The site on the plasmid pRiA4b Orf3-like domain-containing protein posed a mixed chemical problem. Its loops presented phenylalanines and methionines, which tend to seek cover from water, alongside acidic side chains, which need water or a polar partner. The starting design was a three-helix minibinder of 67 residues.

Target sequence: MIYKIRIILDAKDDVFRDLEIEDSNTLEDLHNAITQAFGFLGSEMASFYTCDEDWNQDEEIALFDMSENGSDVKLMNEIFLEDILTEKTPKLIYVYDFFSMWTFFVELADIVDNEDGVTYPNVLFSFGELPDSPPEKNFESDNPEGENFDDNYTDDLGSYEDLDFDENWN

Starting binder sequence: RWEIARVIRMIRRQKERGVTVADIEELEDGLATLQYVREYADLTPAERKRVNYLIKYIMWLISRLQQ

Computed backbone of the complex, before any changes:
């Protein structure tokens, strides 16, 4: 079976690619197809994440195991698409380049039969172009002071000052 | 917070000129800084997410440079 998958950049402007890939391929194969569809070199660290219907990240599935404490992490080359993307669980999050944090919403859109004479994976449709830099620049400074004044941090500064700092560290 | 921004700026400068084995000691210092910040600082969820990604990025980068 062939999976039709939409890969949507998490950004203000609409940027997406529609891919066809065999359900017997791995998440690493999907990673490679995504990097080719968006024109990345493919030389950076990447991970998929399982998520709920509201795109809240859950479990990491890594390209390489770089765990700090030797904890077991699932690897992309060990997971087949048919085992992780289903009509009941059609969503993943994909992050490419852990410094830039290019973030994409991955959604299984359709399941179809293989077509004779068609090479998989392939790109069905391409809309929009990547911006020069990723839209979510946490702690990167565009401010003359050189402090961490990104949009997320600046927008949330008033609400984060005391409350957010307490719970995660104690 | 300023410590996180400092590490980000350090990495950006290294990336602009090409990261080399000579950068490993500075990267290791940045890694230790981020691990300390994650353990002892009061981070927002967004800050914690960014720090976790940066830690993994630096670990991966050092591993590549030592190959």
């Amino acid at each position: 079976m062939i999976y039709k998958i939409r890969i949507i950049l998490d950004a203000k402007d609409d940027v997406f690619r529609d891919l066809e890939i065999e359900d017997s391929n791995t998440l690493e194969d999907l990673h490679n197809a995504i990097t080719q569809a968006f024109g990345f070199l493919g030389s950076e660290m990447a991970s998929f994440y399982t998520c709920d219907e509201d795109w809240n990240q859950d479990e990491e599935i890594a390209l390489f195991d770089m765990s700090e404490n030797g904890s077991d992490v699932k690897l992309m080359n060990e997971i087949f698409l048919e085992d992780i993307l289903t009509e009941k669980t059609p969503k993943l999050i994909y992050v490419y380049d852990f410094f830039s944090m290019w973030t994409f919403f991955v959604e299984l859109a359709d399941i179809v039969d293989n077509e004779d004479g068609v090479t998989y994976p392939n790109v069905l449709f391409s809309f929009g172009e990547l911006p020069d830099s990723p839209p979510e620049k946490n702690f990167e400074s565009d401010n003359p002071e050189g402090e961490n004044f990104d949009d997320n941090y600046t927008d949330d500064l008033g609400s984060y000052e005391d409350l957010d700092f307490d719970e995660n560290w104690n | 917070r300023w410590e996180i921004a400092r590490v980000i700026r350090m990495i950006r400068r290294q990336k602009e000129r090409g990261v080399t084995v000579a950068d490993i000691e500075e990267l290791e210092d940045g890694l230790a800084t981020l691990q300390y910040v994650r353990e002892y600082a009061d981070l927002t969820p967004a800050e914690r997410k960014r720090v976790n990604y940066l830690i993994k990025y630096i670990m991966w980068l050092i591993s590549r440079l030592q190959q």

Every structure and every rise or fall in binding described here was computed, and none was checked by experiment. Residues of the target are marked as such below, and all others belong to the binder.

## Candidate 1

Three substitutions in helix 1, I to H at position 4, I to M at position 11 and R to E at position 12, left predicted binding essentially unchanged. Position 4 let go of target F139, while M11 kept the contact with target F99. Reversing the charge at position 12 removed a salt bridge to target E140, and E12 lay against target F99 instead. As the binder shifted, K15 paired with target E44 and S63 met target M66, perhaps offsetting the losses. The starting sequence remained the working design.

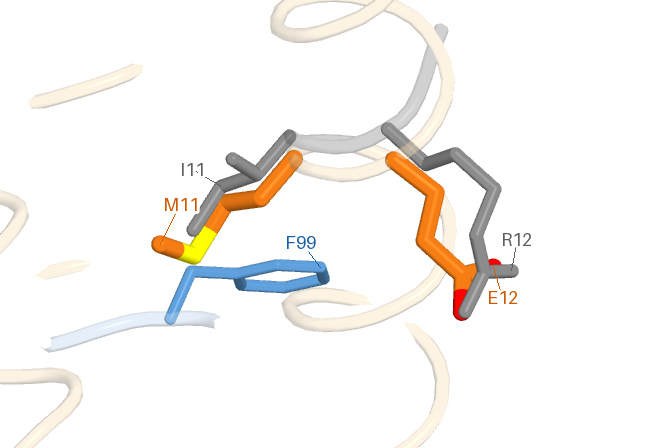
R to E at position 12 and I to M at position 11 near target F99, with the old binder laid onto the new pose, old side chains in gray, new ones in orange and target residues in blue. These views use one predicted model apiece and draw its polar contacts as dashes; a bond that most other predictions lack is treated as absent in the text.

## Candidate 2

Changing R to F at position 50 was predicted to be deleterious. From helix 3, R50 had hydrogen-bonded to the backbone of target F99 and rested against target M101 and F139. The variant could not be placed reliably and was dropped. Phenylalanine's side chain cannot donate that hydrogen bond, a plausible cause of the loss.

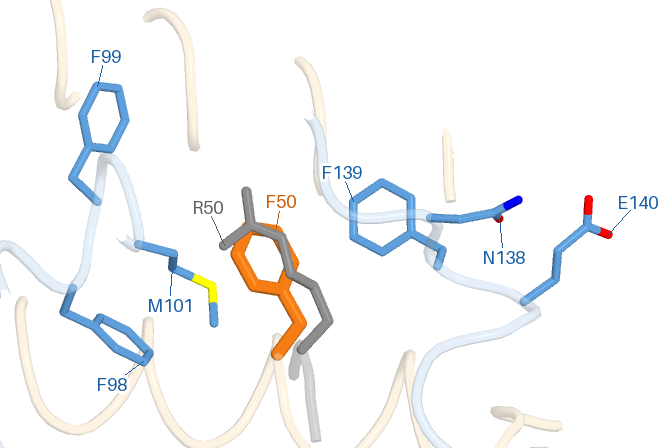
R to F at position 50, with target F98, F99, M101 and F139.

## Candidate 3

The substitution of M to R at position 59 was predicted to be roughly neutral. M59, in helix 3, had lain against target M66 and E68. In a shifted pose, arginine still touched target E68 but exchanged the other packing contact for hydrogen bonds to the backbone of target M66 and S67. The trade apparently came out even, and the working design stood.

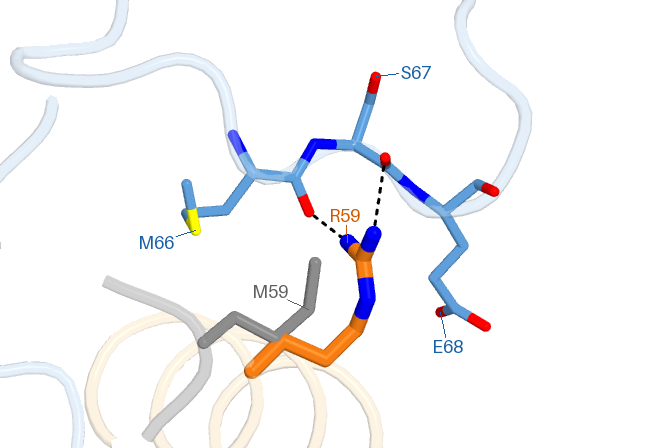
M to R at position 59, beside target M66, S67 and E68.

## Candidate 4

With I to W at position 11, E to L at position 39 and E to Y at position 47, predicted binding was reduced. I11 had touched target F99 and E47 target F139, whereas E39 had no regular partner. The larger rings may have fitted poorly, but no dependable structure emerged to show this, and the set was discarded.

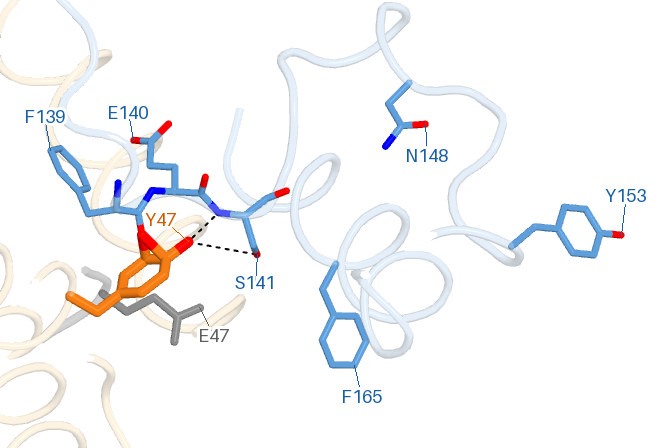
E to Y at position 47, with target residues including F139, E140 and Y153.

## Candidate 5

Combining R to V at position 48, Y to I at position 53 and L to M at position 54 reduced predicted binding. Y53 had sat among target Y49, V95, F98 and M101, and L54 against target F99, while R48 made no lasting contact. Isoleucine may have covered less of this hydrophobic patch than a flat ring did, although the new pose was too uncertain to tell. None of the three was kept.

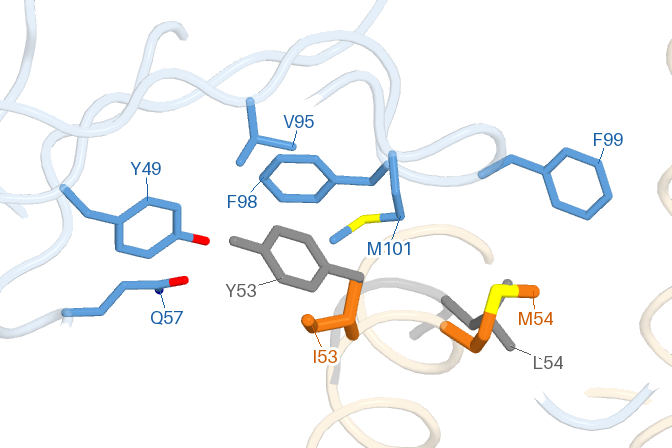
Y to I at position 53 and L to M at position 54, near target Y49, V95, F98, F99 and M101.

## Candidate 6

Together, V to A at position 37, Y to P at position 53 and Y to E at position 57 were predicted to be deleterious. V37 had no consistent partner, but both tyrosines had touched target F98, and Y57 also met target F99. No reliable pose was found, and the candidate was set aside. Proline may have disturbed helix 3, and a charged glutamate would probably have suited the target's phenylalanines poorly.

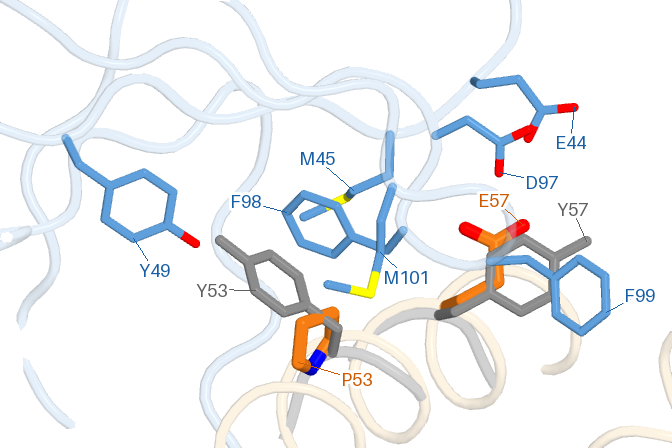
Y to E at position 57 and Y to P at position 53, laid onto the earlier design's pose near target Y49, F98, F99 and M101.

## Candidate 7

After V to L at position 19, K to Y at position 49 and Y to F at position 53, predicted binding was improved. The binder's new Y49 hydrogen-bonded to target Q57, as lysine had, and added packing against target Q57 and M101, a possible source of the gain. F53 kept its hydrophobic neighbours but gave up a hydrogen bond to target Y49, suggesting that the hydroxyl was dispensable. L19, in a loop, found no partner, and K15 lost its salt bridge to target D97 as the binder moved. This became the working design.

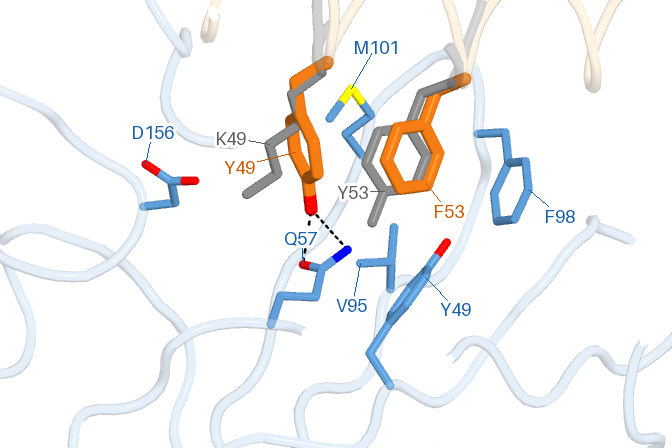
Y to F at position 53 and K to Y at position 49, with target Y49, Q57, V95, F98 and M101.

## Candidate 8

Substituting K to R at position 15, R to L at position 50 and F to A at position 53 greatly reduced predicted binding. K15 had rested on target F99. Leucine could not supply the hydrogen bond of R50, and alanine removed the ring from the patch around target F98. Either loss could have mattered, but the variant had no trustworthy pose to inspect. It was rejected.

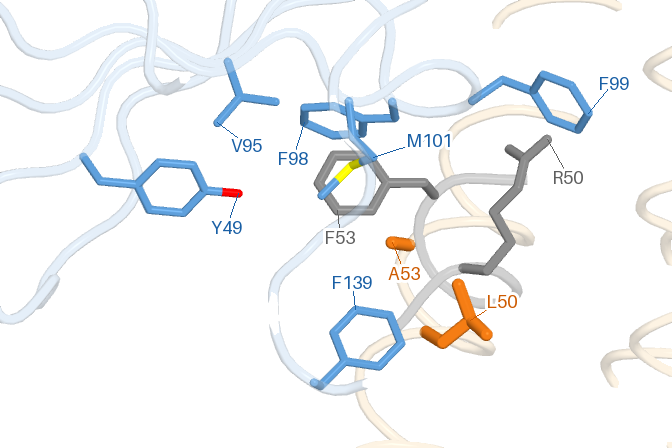
R to L at position 50 and F to A at position 53, among target Y49, V95, F98, F99, M101 and F139.

## Candidate 9

The combination of A to G at position 5, I to T at position 8 and Q to R at position 35 was predicted to be beneficial. Q35, in helix 2, had only grazed target E68, whereas the longer, positive arginine formed a salt bridge with it. That pairing offered a likely explanation, though it was not tested alone. T8 stayed against target F99, G5 brushed target E140, and K15 left target F99 in the altered pose. All three substitutions were carried forward.

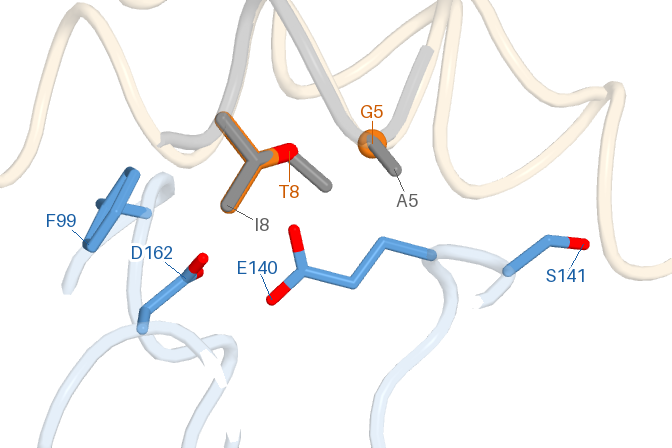
I to T at position 8 and A to G at position 5 near target F99 and E140, with the old binder laid onto the new pose.

## Candidate 10

This candidate carried G to K at position 5, M to Y at position 59 and W to Y at position 60, and its predicted binding was reduced. W60 had spanned target E44, M45, F64 and M66. The smaller Y60 lost target E44, though it hydrogen-bonded to the backbone of target S43. Y59 kept methionine's partners, K5 merely skimmed target Y153, and K15 returned to target F99. Losing tryptophan's broad surface may have contributed, and the set was not adopted.

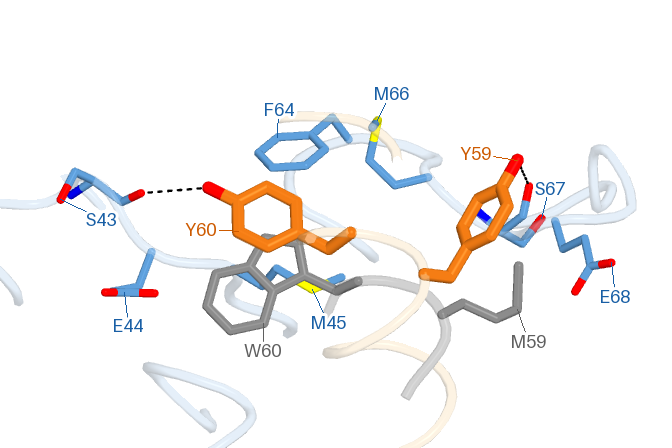
W to Y at position 60 and M to Y at position 59, with target S43, E44, M45, F64, M66 and E68.

## Candidate 11

Introducing Q to L at position 14, A to G at position 22 and M to R at position 59 improved predicted binding. Positions 14 and 22 made no stable target contact before or after. R59 again hydrogen-bonded to the backbone of target M66 and S67, this time while keeping the packing against both target M66 and E68. Because it had been neutral alone in candidate 3, the gain may have depended on its companions or on the intervening changes. The working design took all three.

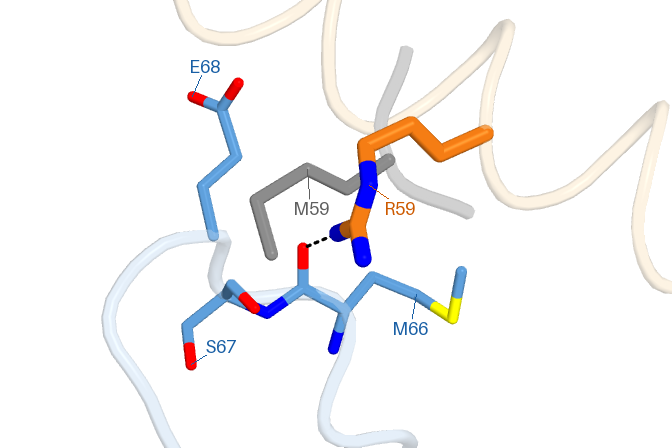
M to R at position 59, next to target M66, S67 and E68.

## Candidate 12

A single substitution, R to G at position 1, greatly improved predicted binding. Neither residue held a steady contact with the target, so although the binder shifted, the contacts did not explain the gain. G1 was retained.

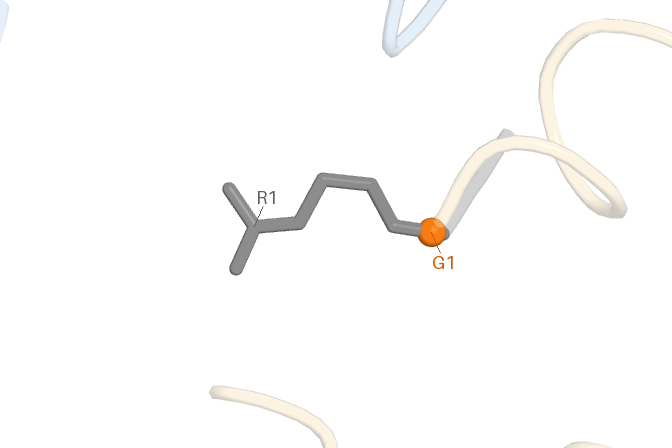
R to G at position 1, with the old binder laid onto the new pose and no target residue near enough to draw.

## Candidate 13

On its own, I to M at position 11 was predicted to be strongly deleterious. Methionine still touched target F99, but the binder moved and L54 lost that same partner. K15 gained salt bridges to target E44 and D97, and R50 gained contact with target F139, evidently without compensating. The branched isoleucine may have supported this particular pose, since methionine had been tolerated in the different setting of candidate 1. I11 stayed.

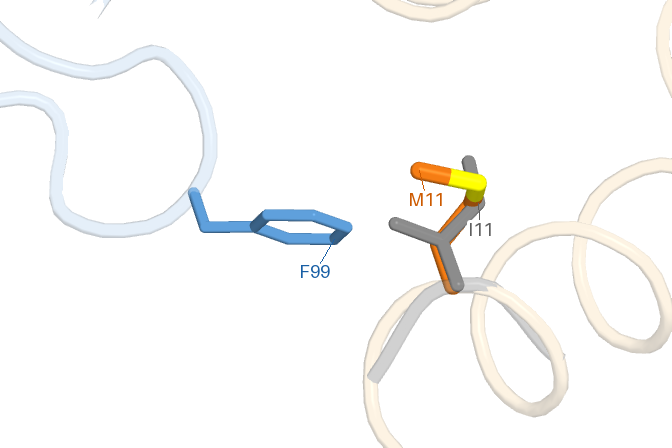
I to M at position 11 beside target F99, with the old binder laid onto the new pose.

## Candidate 14

With K to A at position 15, Y to R at position 49 and R to L at position 59, predicted binding was sharply reduced. A15 lost lysine's contact with target F99. R49 kept target M101 and hydrogen-bonded to target T103, but gave up target Q57 and F165. L59 retained only target E68, with no hydrogen bonds to the backbone. These scattered losses may have added up, and the candidate was dropped.

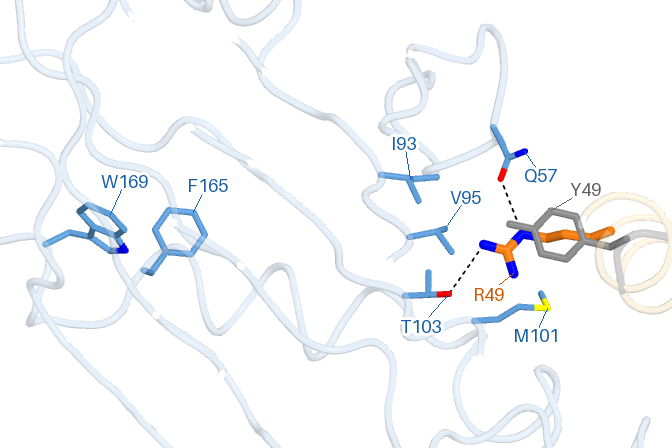
Y to R at position 49, with target residues including Q57, M101, T103 and F165.

## Candidate 15

Changing R to N at position 12 left predicted binding about the same. Asparagine preserved the contact with target F99 and removed a positive charge from beside target K137, while I4 came to rest on target E140. Any relief of repulsion seemed to count for little, and R12 remained.

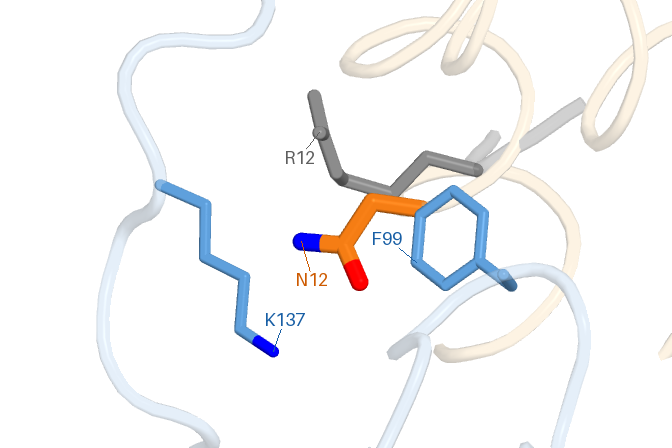
R to N at position 12, near target F99 and K137.

## Candidate 16

The set of G to H at position 5, T to K at position 8 and R to K at position 35 was predicted to be deleterious. Position 5 still lacked a regular partner, and K8 touched target F99 as threonine had. K35 kept the positive charge but scarcely reached target E68. The lost salt bridge may have been responsible, though the other substitutions could also have contributed. The working design was left as it was.

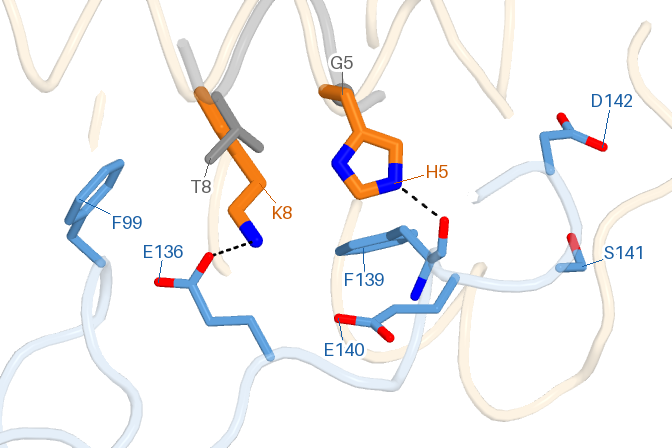
T to K at position 8 and G to H at position 5, with target residues including F99, F139 and E140.

## The resulting design

Candidate 12 was the best overall, with predicted binding greatly improved over the start and a confidently modelled interface. It combined G1 with the substitutions from candidates 7, 9 and 11.

Final binder sequence: GWEIGRVTRMIRRLKERGLTVGDIEELEDGLATLRYVREYADLTPAERYRVNFLIKYIRWLISRLQQ

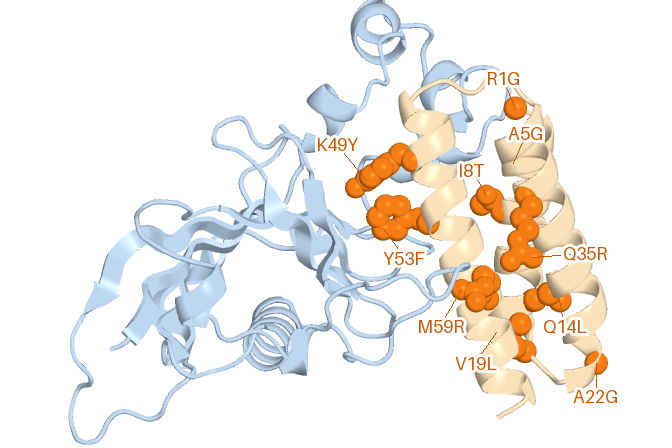
The whole final complex, with the target in pale blue, the binder in pale orange and side chains that differ from the start as orange spheres.

## What the predictions favored

Helix 3 carried most of the modelled interface. The predictions favored designs with aromatic side chains on the target's hydrophobic surfaces: Y49 by target M101 and F165, F53 by target V95 and F98, Y57 on target F98 and F99, and W60 by target M45, F64 and M66. T8, I11 and L54 helped to surround target F99.

Around this core, the favored designs used arginines at positions 50 and 59 to hydrogen-bond to the target's backbone, although the value of R59 appeared to depend on context. They also matched acids with bases, pairing R35 and R38 with target E68, and K56 with target E60. Position 12 tolerated change, while position 1 mattered without any steady contact.

The clearest things to avoid were phenylalanine at position 50 and, in the final design, methionine at position 11, each tested alone. Less directly, the grouped substitutions argued against removing the rings at positions 49, 53 and 57, shrinking W60, or replacing R35 with lysine or R59 with leucine.